# A minibinder loop on the surface of a DUF2528 family protein

The starting design is a helical minibinder of 66 residues, modelled against a DUF2528 family protein, whose sequence here may cover just one domain. All structures and binding effects described below are model predictions, and none is an experimental finding.

Target sequence: MTIKRYKIERDWGEGQVQLEIDHSILTPELAAEINEFWTGADERLDAADDNPVLAVIKIAGAEFMGWVLDANSSYSTESMQREFDQLEGWPSPHGIRLVGWDDRPDLDSSLMQVEEIEVPHG

Starting binder: SRAIRRVEAGFPFPKSSPKVRLLREAARRFLDTGDPEPLREVSDEYGDPRFYDEALEILRPARAAQ

This is the structural model for those sequences.
């Protein structure tokens, strides 16, 4: 099955996006090319256990997450996909489709927690 | 150097971008002289105020070790 759905989230659980990946398009070869477009490619690949497709899925997830977390933006799946498809470094086609995300964090002040922390000595 | 590559990994630019050279030059200046001003200039151009602090967290120990 060449089309698979992934959930991408940060380690501590704030926000997540869901992508469908067409693996017949986003092949290891194409993913390696995409990963090499920006500096830091070796570190991203190491973090993805030398799996370039996984590395690229994480890059794409971070791009979409950035828009989802933007408090001043009103985005739809269609508008974010359109913006993503126009970004430098992503070929056409790339095989990556945004299908959804969790709601933005609830910023109601009653849900905030406060912790005093040490001030760095400078 | 390894420290410069770590800074680049945290702040990826298109490899063709002139910002890659600016970042490398700023990081090398700090490693060679301890002068952080070029890193502050890169932080301003990148538009991410965290770049300066995060770059120094990597580069300061690297400078001390050489």
């Amino acid at each position: 099955m060449t089309i698979k759905r992934y959930k991408i989230e940060r380690d501590w659980g704030e926000g997540q996006v869901q992508l469908e990946i067409d693996h017949s398009i986003l092949t290891p070869e194409l993913a390696a090319e995409i990963n090499e477009f920006w500096t830091g490619a070796d570190e991203r690949l190491d973090a993805a256990d030398d799996n370039p497709v996984l590395a690229v899925i994480k890059i794409a997830g971070a791009e979409f997450m950035g828009w989802v977390l933007d408090a001043n933006s009103s985005y739809s799946t269609e508008s974010m996909q359109r913006e993503f498809d126009q970004l430098e470094g992503w070929p056409s086609p790339h095989g990556i489709r945004l299908v959804g995300w969790d709601d933005r964090p609830d910023l109601d002040s009653s849900l905030m927690q406060v912790e005093e922390i040490e001030v760095p000595h400078g | 150097s390894r420290a410069i590559r770590r800074v680049e990994a945290g702040f990826p630019f298109p490899k063709s971008s002139p910002k890659v050279r600016l970042l490398r030059e700023a990081a090398r200046r700090f490693l060679d002289t301890g002068d952080p001003e070029p890193l502050r200039e890169v932080s301003d151009e990148y538009g991410d105020p965290r770049f300066y602090d995060e770059a120094l967290e990597i580069l300061r120990p690297a400078r001390a070790a050489q």

The binder meets the target mainly through the loop after its first helix. Its F13 makes backbone hydrogen bonds with the target's T39, and its P14 rests against the target's F37 and W38. The binder's K15 forms a salt bridge with the target's E36, hydrogen-bonds to the backbone of E36 and F37, and lies against E36, W38 and T39. On either side of the loop, the binder's A9 touches the target's E43 and its V20 touches T39.

Every swap is made in the binder. Each mutant is built on, and compared with, the best design so far, called the current lead.

## The binder's loop and the helices around it

The predicted effect of F13V is neutral. Valine keeps the backbone hydrogen bonds that phenylalanine makes with the target's T39, and the binder's K15 picks up some contact with the target's F37. Main-chain bonds need no particular side chain, which probably explains why the ring is dispensable. The starting design remains the current lead.

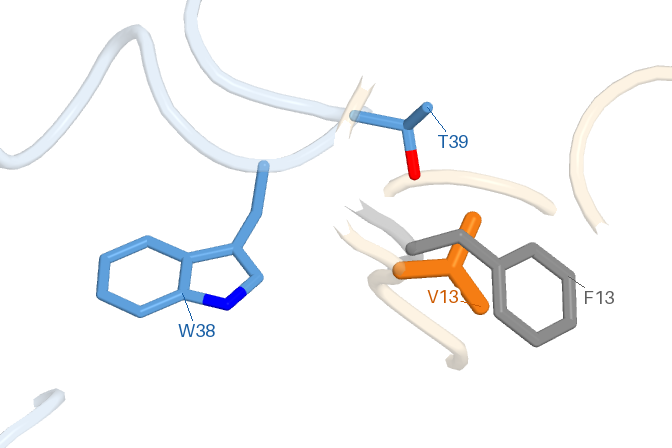
F13V beside the target's W38 and T39, with the old side chain in gray, the new one in orange and target residues in blue. Dashes in these pictures mark polar contacts in a single prediction; the text follows the consensus of the predictions, so the two can differ.

R6I/A9L/F13Y has a strongly negative predicted effect. The mutant has no reliable placement on the target, so its contacts cannot be read. In the lead, R6 makes no lasting contact, A9 sits against the target's E43, and F13 bonds through its backbone. Leucine may crowd E43, but the loss of charge at 6 or the added hydroxyl at 13 could also contribute.

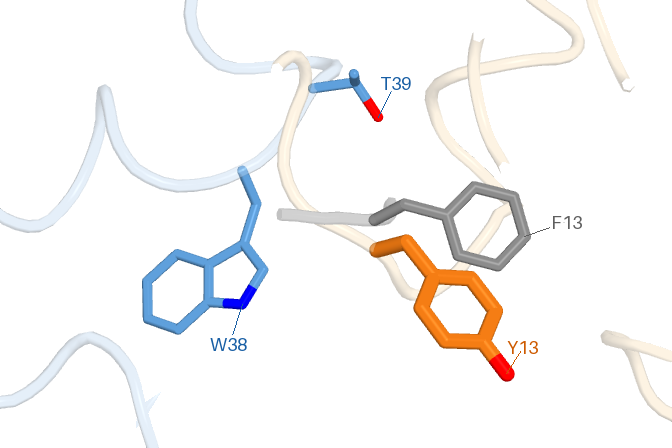
F13Y near the target's W38 and T39, with the mutant laid onto the lead's pose.

For F51Y, the predicted effect is negative. F51 lies in the binder's fourth helix and has no stable contact with the target, yet the tyrosine mutant cannot be placed with confidence. The interface does not explain this, although a polar hydroxyl might disturb the binder's own packing.

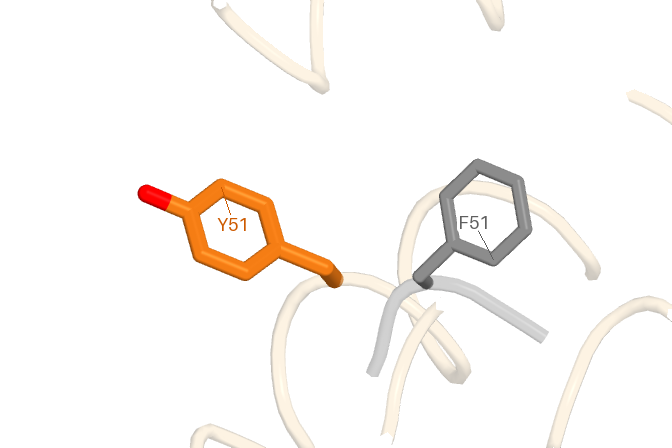
F51Y, with no target residue close enough to be drawn.

## The stretch facing target residues E36 to R44

A9R/P12Y/K15S gives a strongly negative predicted effect. No dependable pose emerges. Serine is uncharged and too short to reproduce the lysine's salt bridge with the target's E36. Meanwhile, large side chains replace the alanine beside the target's E43 and a proline that only grazes its W38, T39 and R44. Arginine might seem a natural partner for E43, but any benefit is invisible in this combination.

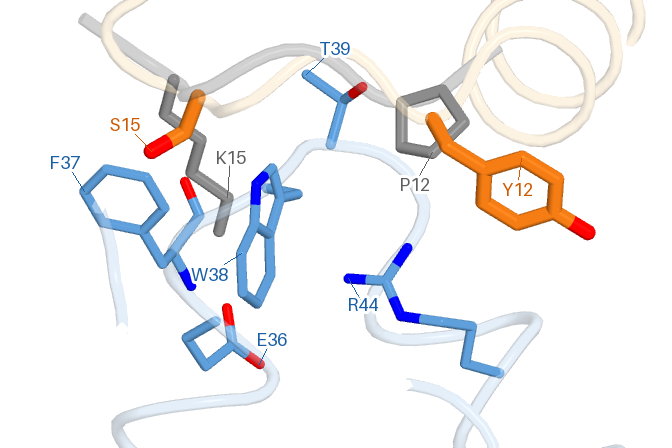
K15S and P12Y superimposed on the lead's pose, near the target's E36, F37, W38, T39 and R44.

With P12N/F13L/P14M/K15N, the predicted effect is strongly negative. This rewrites the center of the binder's loop and leaves its position on the target uncertain. Proline restricts backbone rotation, so losing both P12 and P14 may loosen the segment that bonds to the target's T39. Asparagine at 15 also lacks the charge to pair with E36. These possible costs cannot be separated.

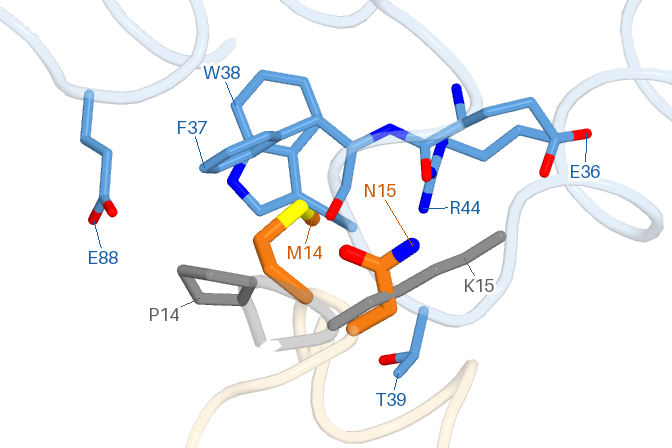
K15N and P14M laid onto the lead's pose, among the target's E36, F37, W38, T39, R44 and E88.

The mutant E8T/A9Q/P12D/P14L has a strongly negative predicted effect. It retains K15 and still finds no convincing pose, so that lysine alone is not enough. In the lead, E8 and P12 touch the target only lightly, while A9 meets E43 and P14 meets the aromatic F37 and W38. Leucine keeps position 14 nonpolar but lacks proline's compact ring, and aspartate brings more negative charge toward an acidic target. Either could matter, as could the swaps in the first helix.

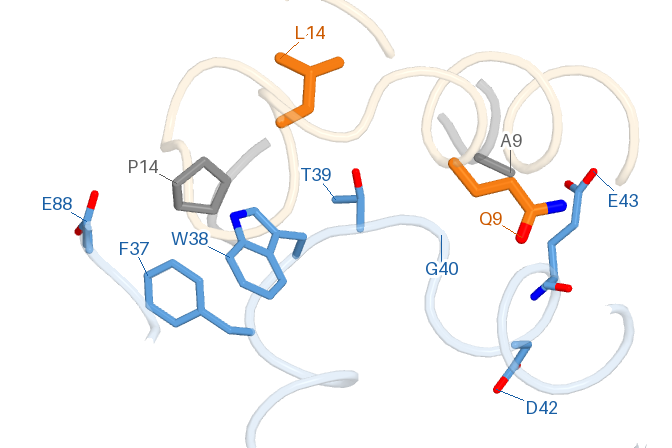
A9Q and P14L overlaid on the lead's pose, along the target's F37 to G40, D42, E43 and E88.

F11S/F13S/P14Y/K15L produces a strongly negative predicted effect. The model cannot settle on a binding arrangement. Serines replace the rings of F11, which just brushes the target's T39, and of F13. Tyrosine puts a much larger group where proline meets the target's F37 and W38. Leucine can mimic part of lysine's hydrocarbon stem, but it offers E36 neither a charge nor a side-chain hydrogen bond.

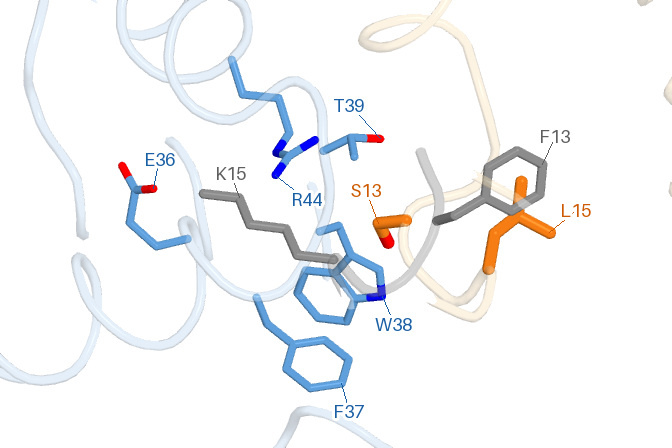
K15L and F13S placed on the lead's pose, with the target's E36, F37, W38, T39 and R44.

The predicted effect of R6Q/A9G/F13L/K15F is strongly negative. Here too the pose is unreliable. Glycine removes the methyl group that touches the target's E43 and tends to weaken a helix, while phenylalanine cannot form the salt bridge with E36. The side chains replaced at 6 and 13 have less evident roles at the interface, but with four swaps at once, none can be singled out.

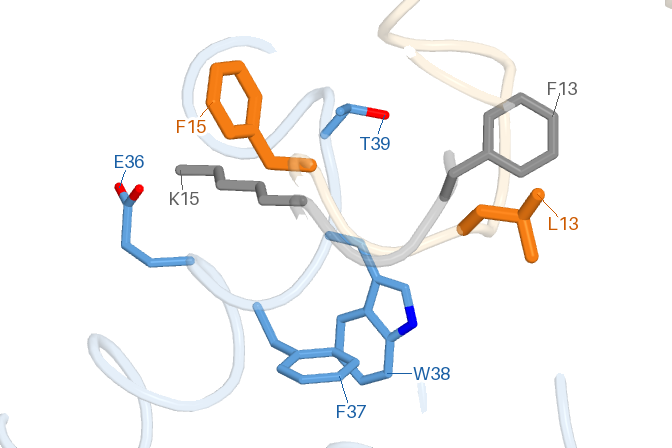
K15F and F13L laid onto the lead's pose, facing the target's E36, F37, W38 and T39.

K15H, made alone, has a strongly negative predicted effect. This single swap is enough to cost the design a credible pose. Lysine runs a flexible chain past the target's W38 and T39 and ends in a charged amine that suits E36. Histidine is shorter, stiffer and mostly uncharged at neutral pH. The likely inference is that this site needs both reach and positive charge, a combination that serine, asparagine, leucine and phenylalanine also lack.

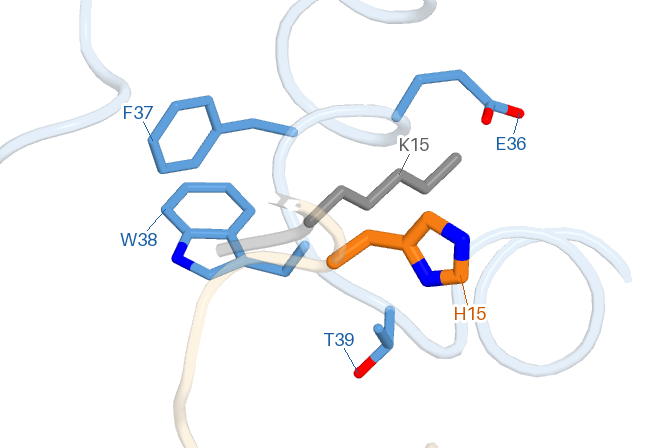
K15H superimposed on the lead's pose, next to the target's E36, F37, W38 and T39.

For R6K/A9V/P12T, the predicted effect is strongly negative. The swaps look modest, yet no trustworthy pose results. Lysine preserves the charge at 6, away from the target. Valine puts a branched side chain, less suited to a helix, beside the target's E43, and threonine replaces a rigid proline with a small polar residue near W38. Every replacement of A9 has accompanied a loss, though always together with other swaps. The starting design is still the current lead.

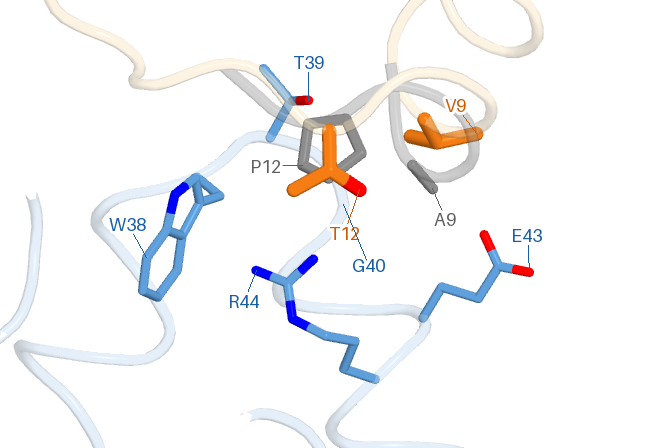
P12T and A9V near the target's W38, T39, G40, E43 and R44.

## The loop and the binder's helical body

P12M/F13V/D44E/P61E has a positive predicted effect. Where proline only skims the surface, M12 packs against the target's W38, R44 and I59. Methionine's long, flexible, nonpolar side chain is well suited to an indole ring, an isoleucine and the hydrocarbon stem of an arginine. V13 preserves the backbone bonds to the target's T39, and the backbone of the binder's F11 now bonds to T39 too.

The binder's positions 44 and 61, in its third and fourth helices, make no lasting target contact before or after. Since F13V alone is neutral, M12 is the most plausible source of the gain, although this mutant does not isolate it. All four swaps enter the current lead.

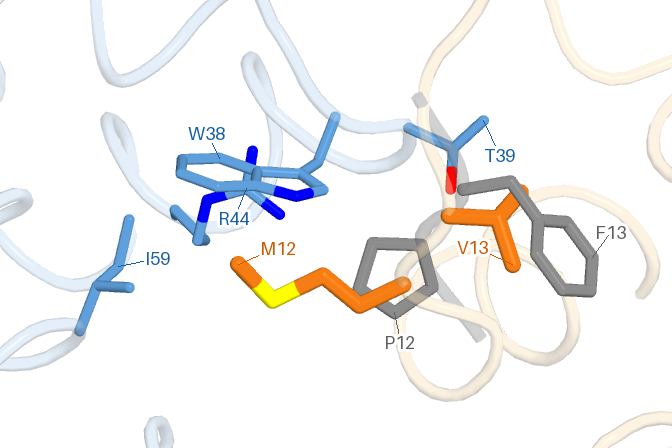
P12M and F13V with the target's W38, T39, R44 and I59.

The predicted effect of P49A is positive. Neither proline nor alanine at this position in the binder's fourth helix makes a stable target contact. At the interface, the backbone hydrogen bond from the binder's F11 to the target's T39 gives way to one from the binder's E8. Alanine generally suits a helix and may subtly adjust the scaffold, but that explanation is conjecture. The swap is kept.

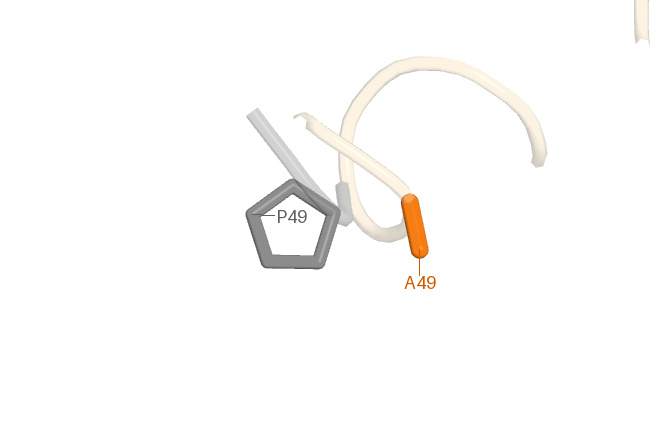
P49A, with the previous binder laid onto the new pose and no target residue near enough to be drawn.

With G10I/K19A/V20A, the predicted effect is positive. Positions 10 and 19, in the binder's first and second helices, stay clear of the target, and alanine at 20 retains only a trace of valine's contact with the target's T39. The contacts therefore do not account for the gain. Replacing a glycine and adding alanines may steady the helices flanking the loop. The three swaps are carried forward together.

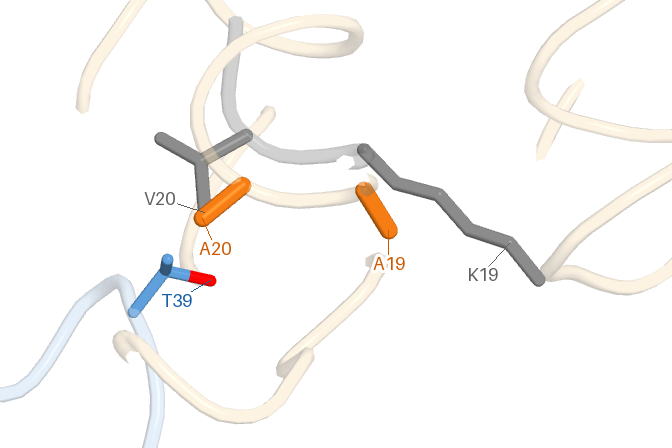
V20A and K19A, shown with the target's T39.

D48M gives a positive predicted effect. The position belongs to the binder's fourth helix, and neither side chain holds a contact with the target. Removing a negative charge might help against an acidic partner, or methionine might pack better within the binder, but the interface offers no direct explanation. This mutant becomes the current lead.

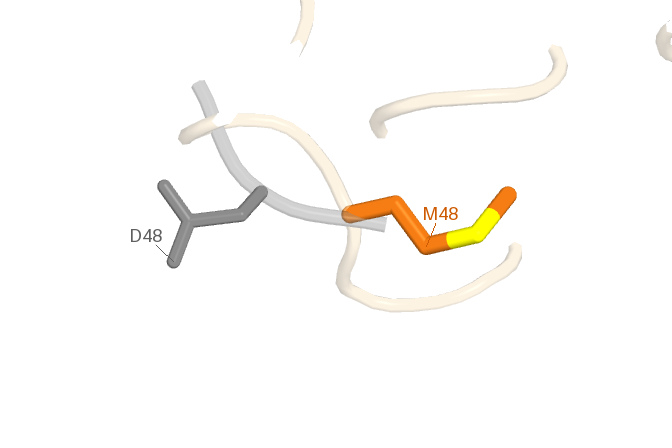
D48M, with the previous binder laid onto the new pose and no target residue within drawing range.

## Side chains beside the target's W38 and T39

For M12G, the predicted effect is strongly negative. The packing against the target's W38, R44 and I59 disappears, and glycine makes only glancing contact with W38 and T39. The binder's K15 gains some contact with the target's F37, which does not compensate. This isolated swap supports the inference that methionine earns its place by covering a nonpolar patch, though glycine's flexibility may add to the loss. The lead keeps M12.

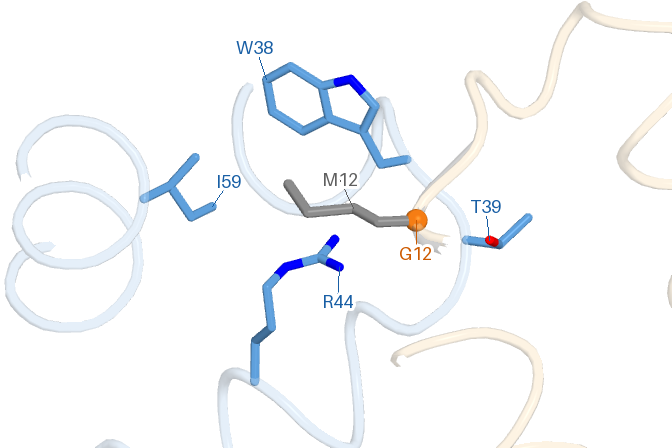
M12G beside the target's W38, T39, R44 and I59.

E8K has a negative predicted effect. Lysine in the binder's first helix keeps both the backbone hydrogen bond and the packing that glutamate has with the target's T39, so the contacts leave the loss unexplained. Reversing the charge may upset interactions within a helix already rich in arginine. The lead retains E8.

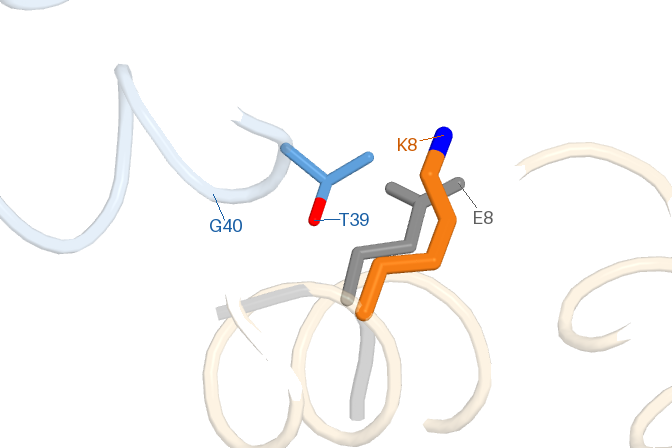
E8K next to the target's T39 and G40.

## The interface as a whole

The best design is the lead obtained with D48M. Relative to the start, it carries G10I/P12M/F13V/K19A/V20A/D44E/D48M/P49A/P61E. Its predicted binding is far better than that of the starting design, and its interface is modelled with confidence.

Final binder: SRAIRRVEAIFMVPKSSPAARLLREAARRFLDTGDPEPLREVSEEYGMARFYDEALEILREARAAQ

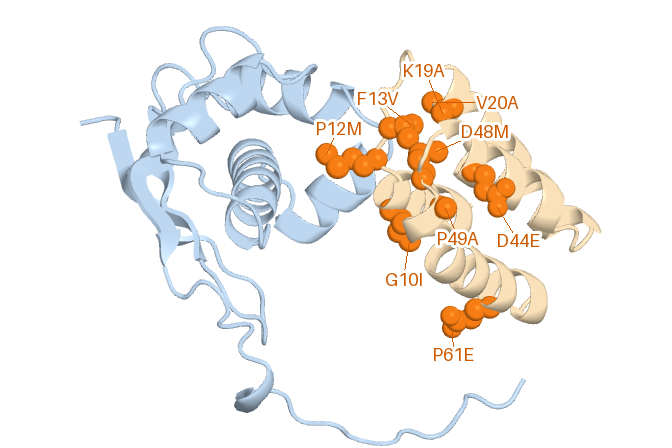
The final complex, with the target in pale blue, the binder in pale orange and the side chains that differ from the start as orange spheres.

The predictions favor a binder whose loop follows the target's E36 to T39, with binder positions 12 to 15 carrying the interface. Position 12 does best with a long nonpolar side chain, here methionine, spanning the target's W38, R44 and I59. Position 15 favors lysine, whose length and charge suit E36. Position 13 contributes mainly backbone hydrogen bonds to T39 and accepts either valine or phenylalanine.

Proline at 14, against the target's F37 and W38, and alanine at 9, against E43, are sensible to retain, although they are only ever replaced alongside other residues. At position 8, glutamate is preferred to lysine despite their matching contacts with T39. Away from the target, the predictions favor alanine at 49 and methionine at 48, and phenylalanine over tyrosine at 51.

The changes they disfavor most are stripping the side chain from position 12, giving up the lysine at 15, and rewriting most of the loop at once.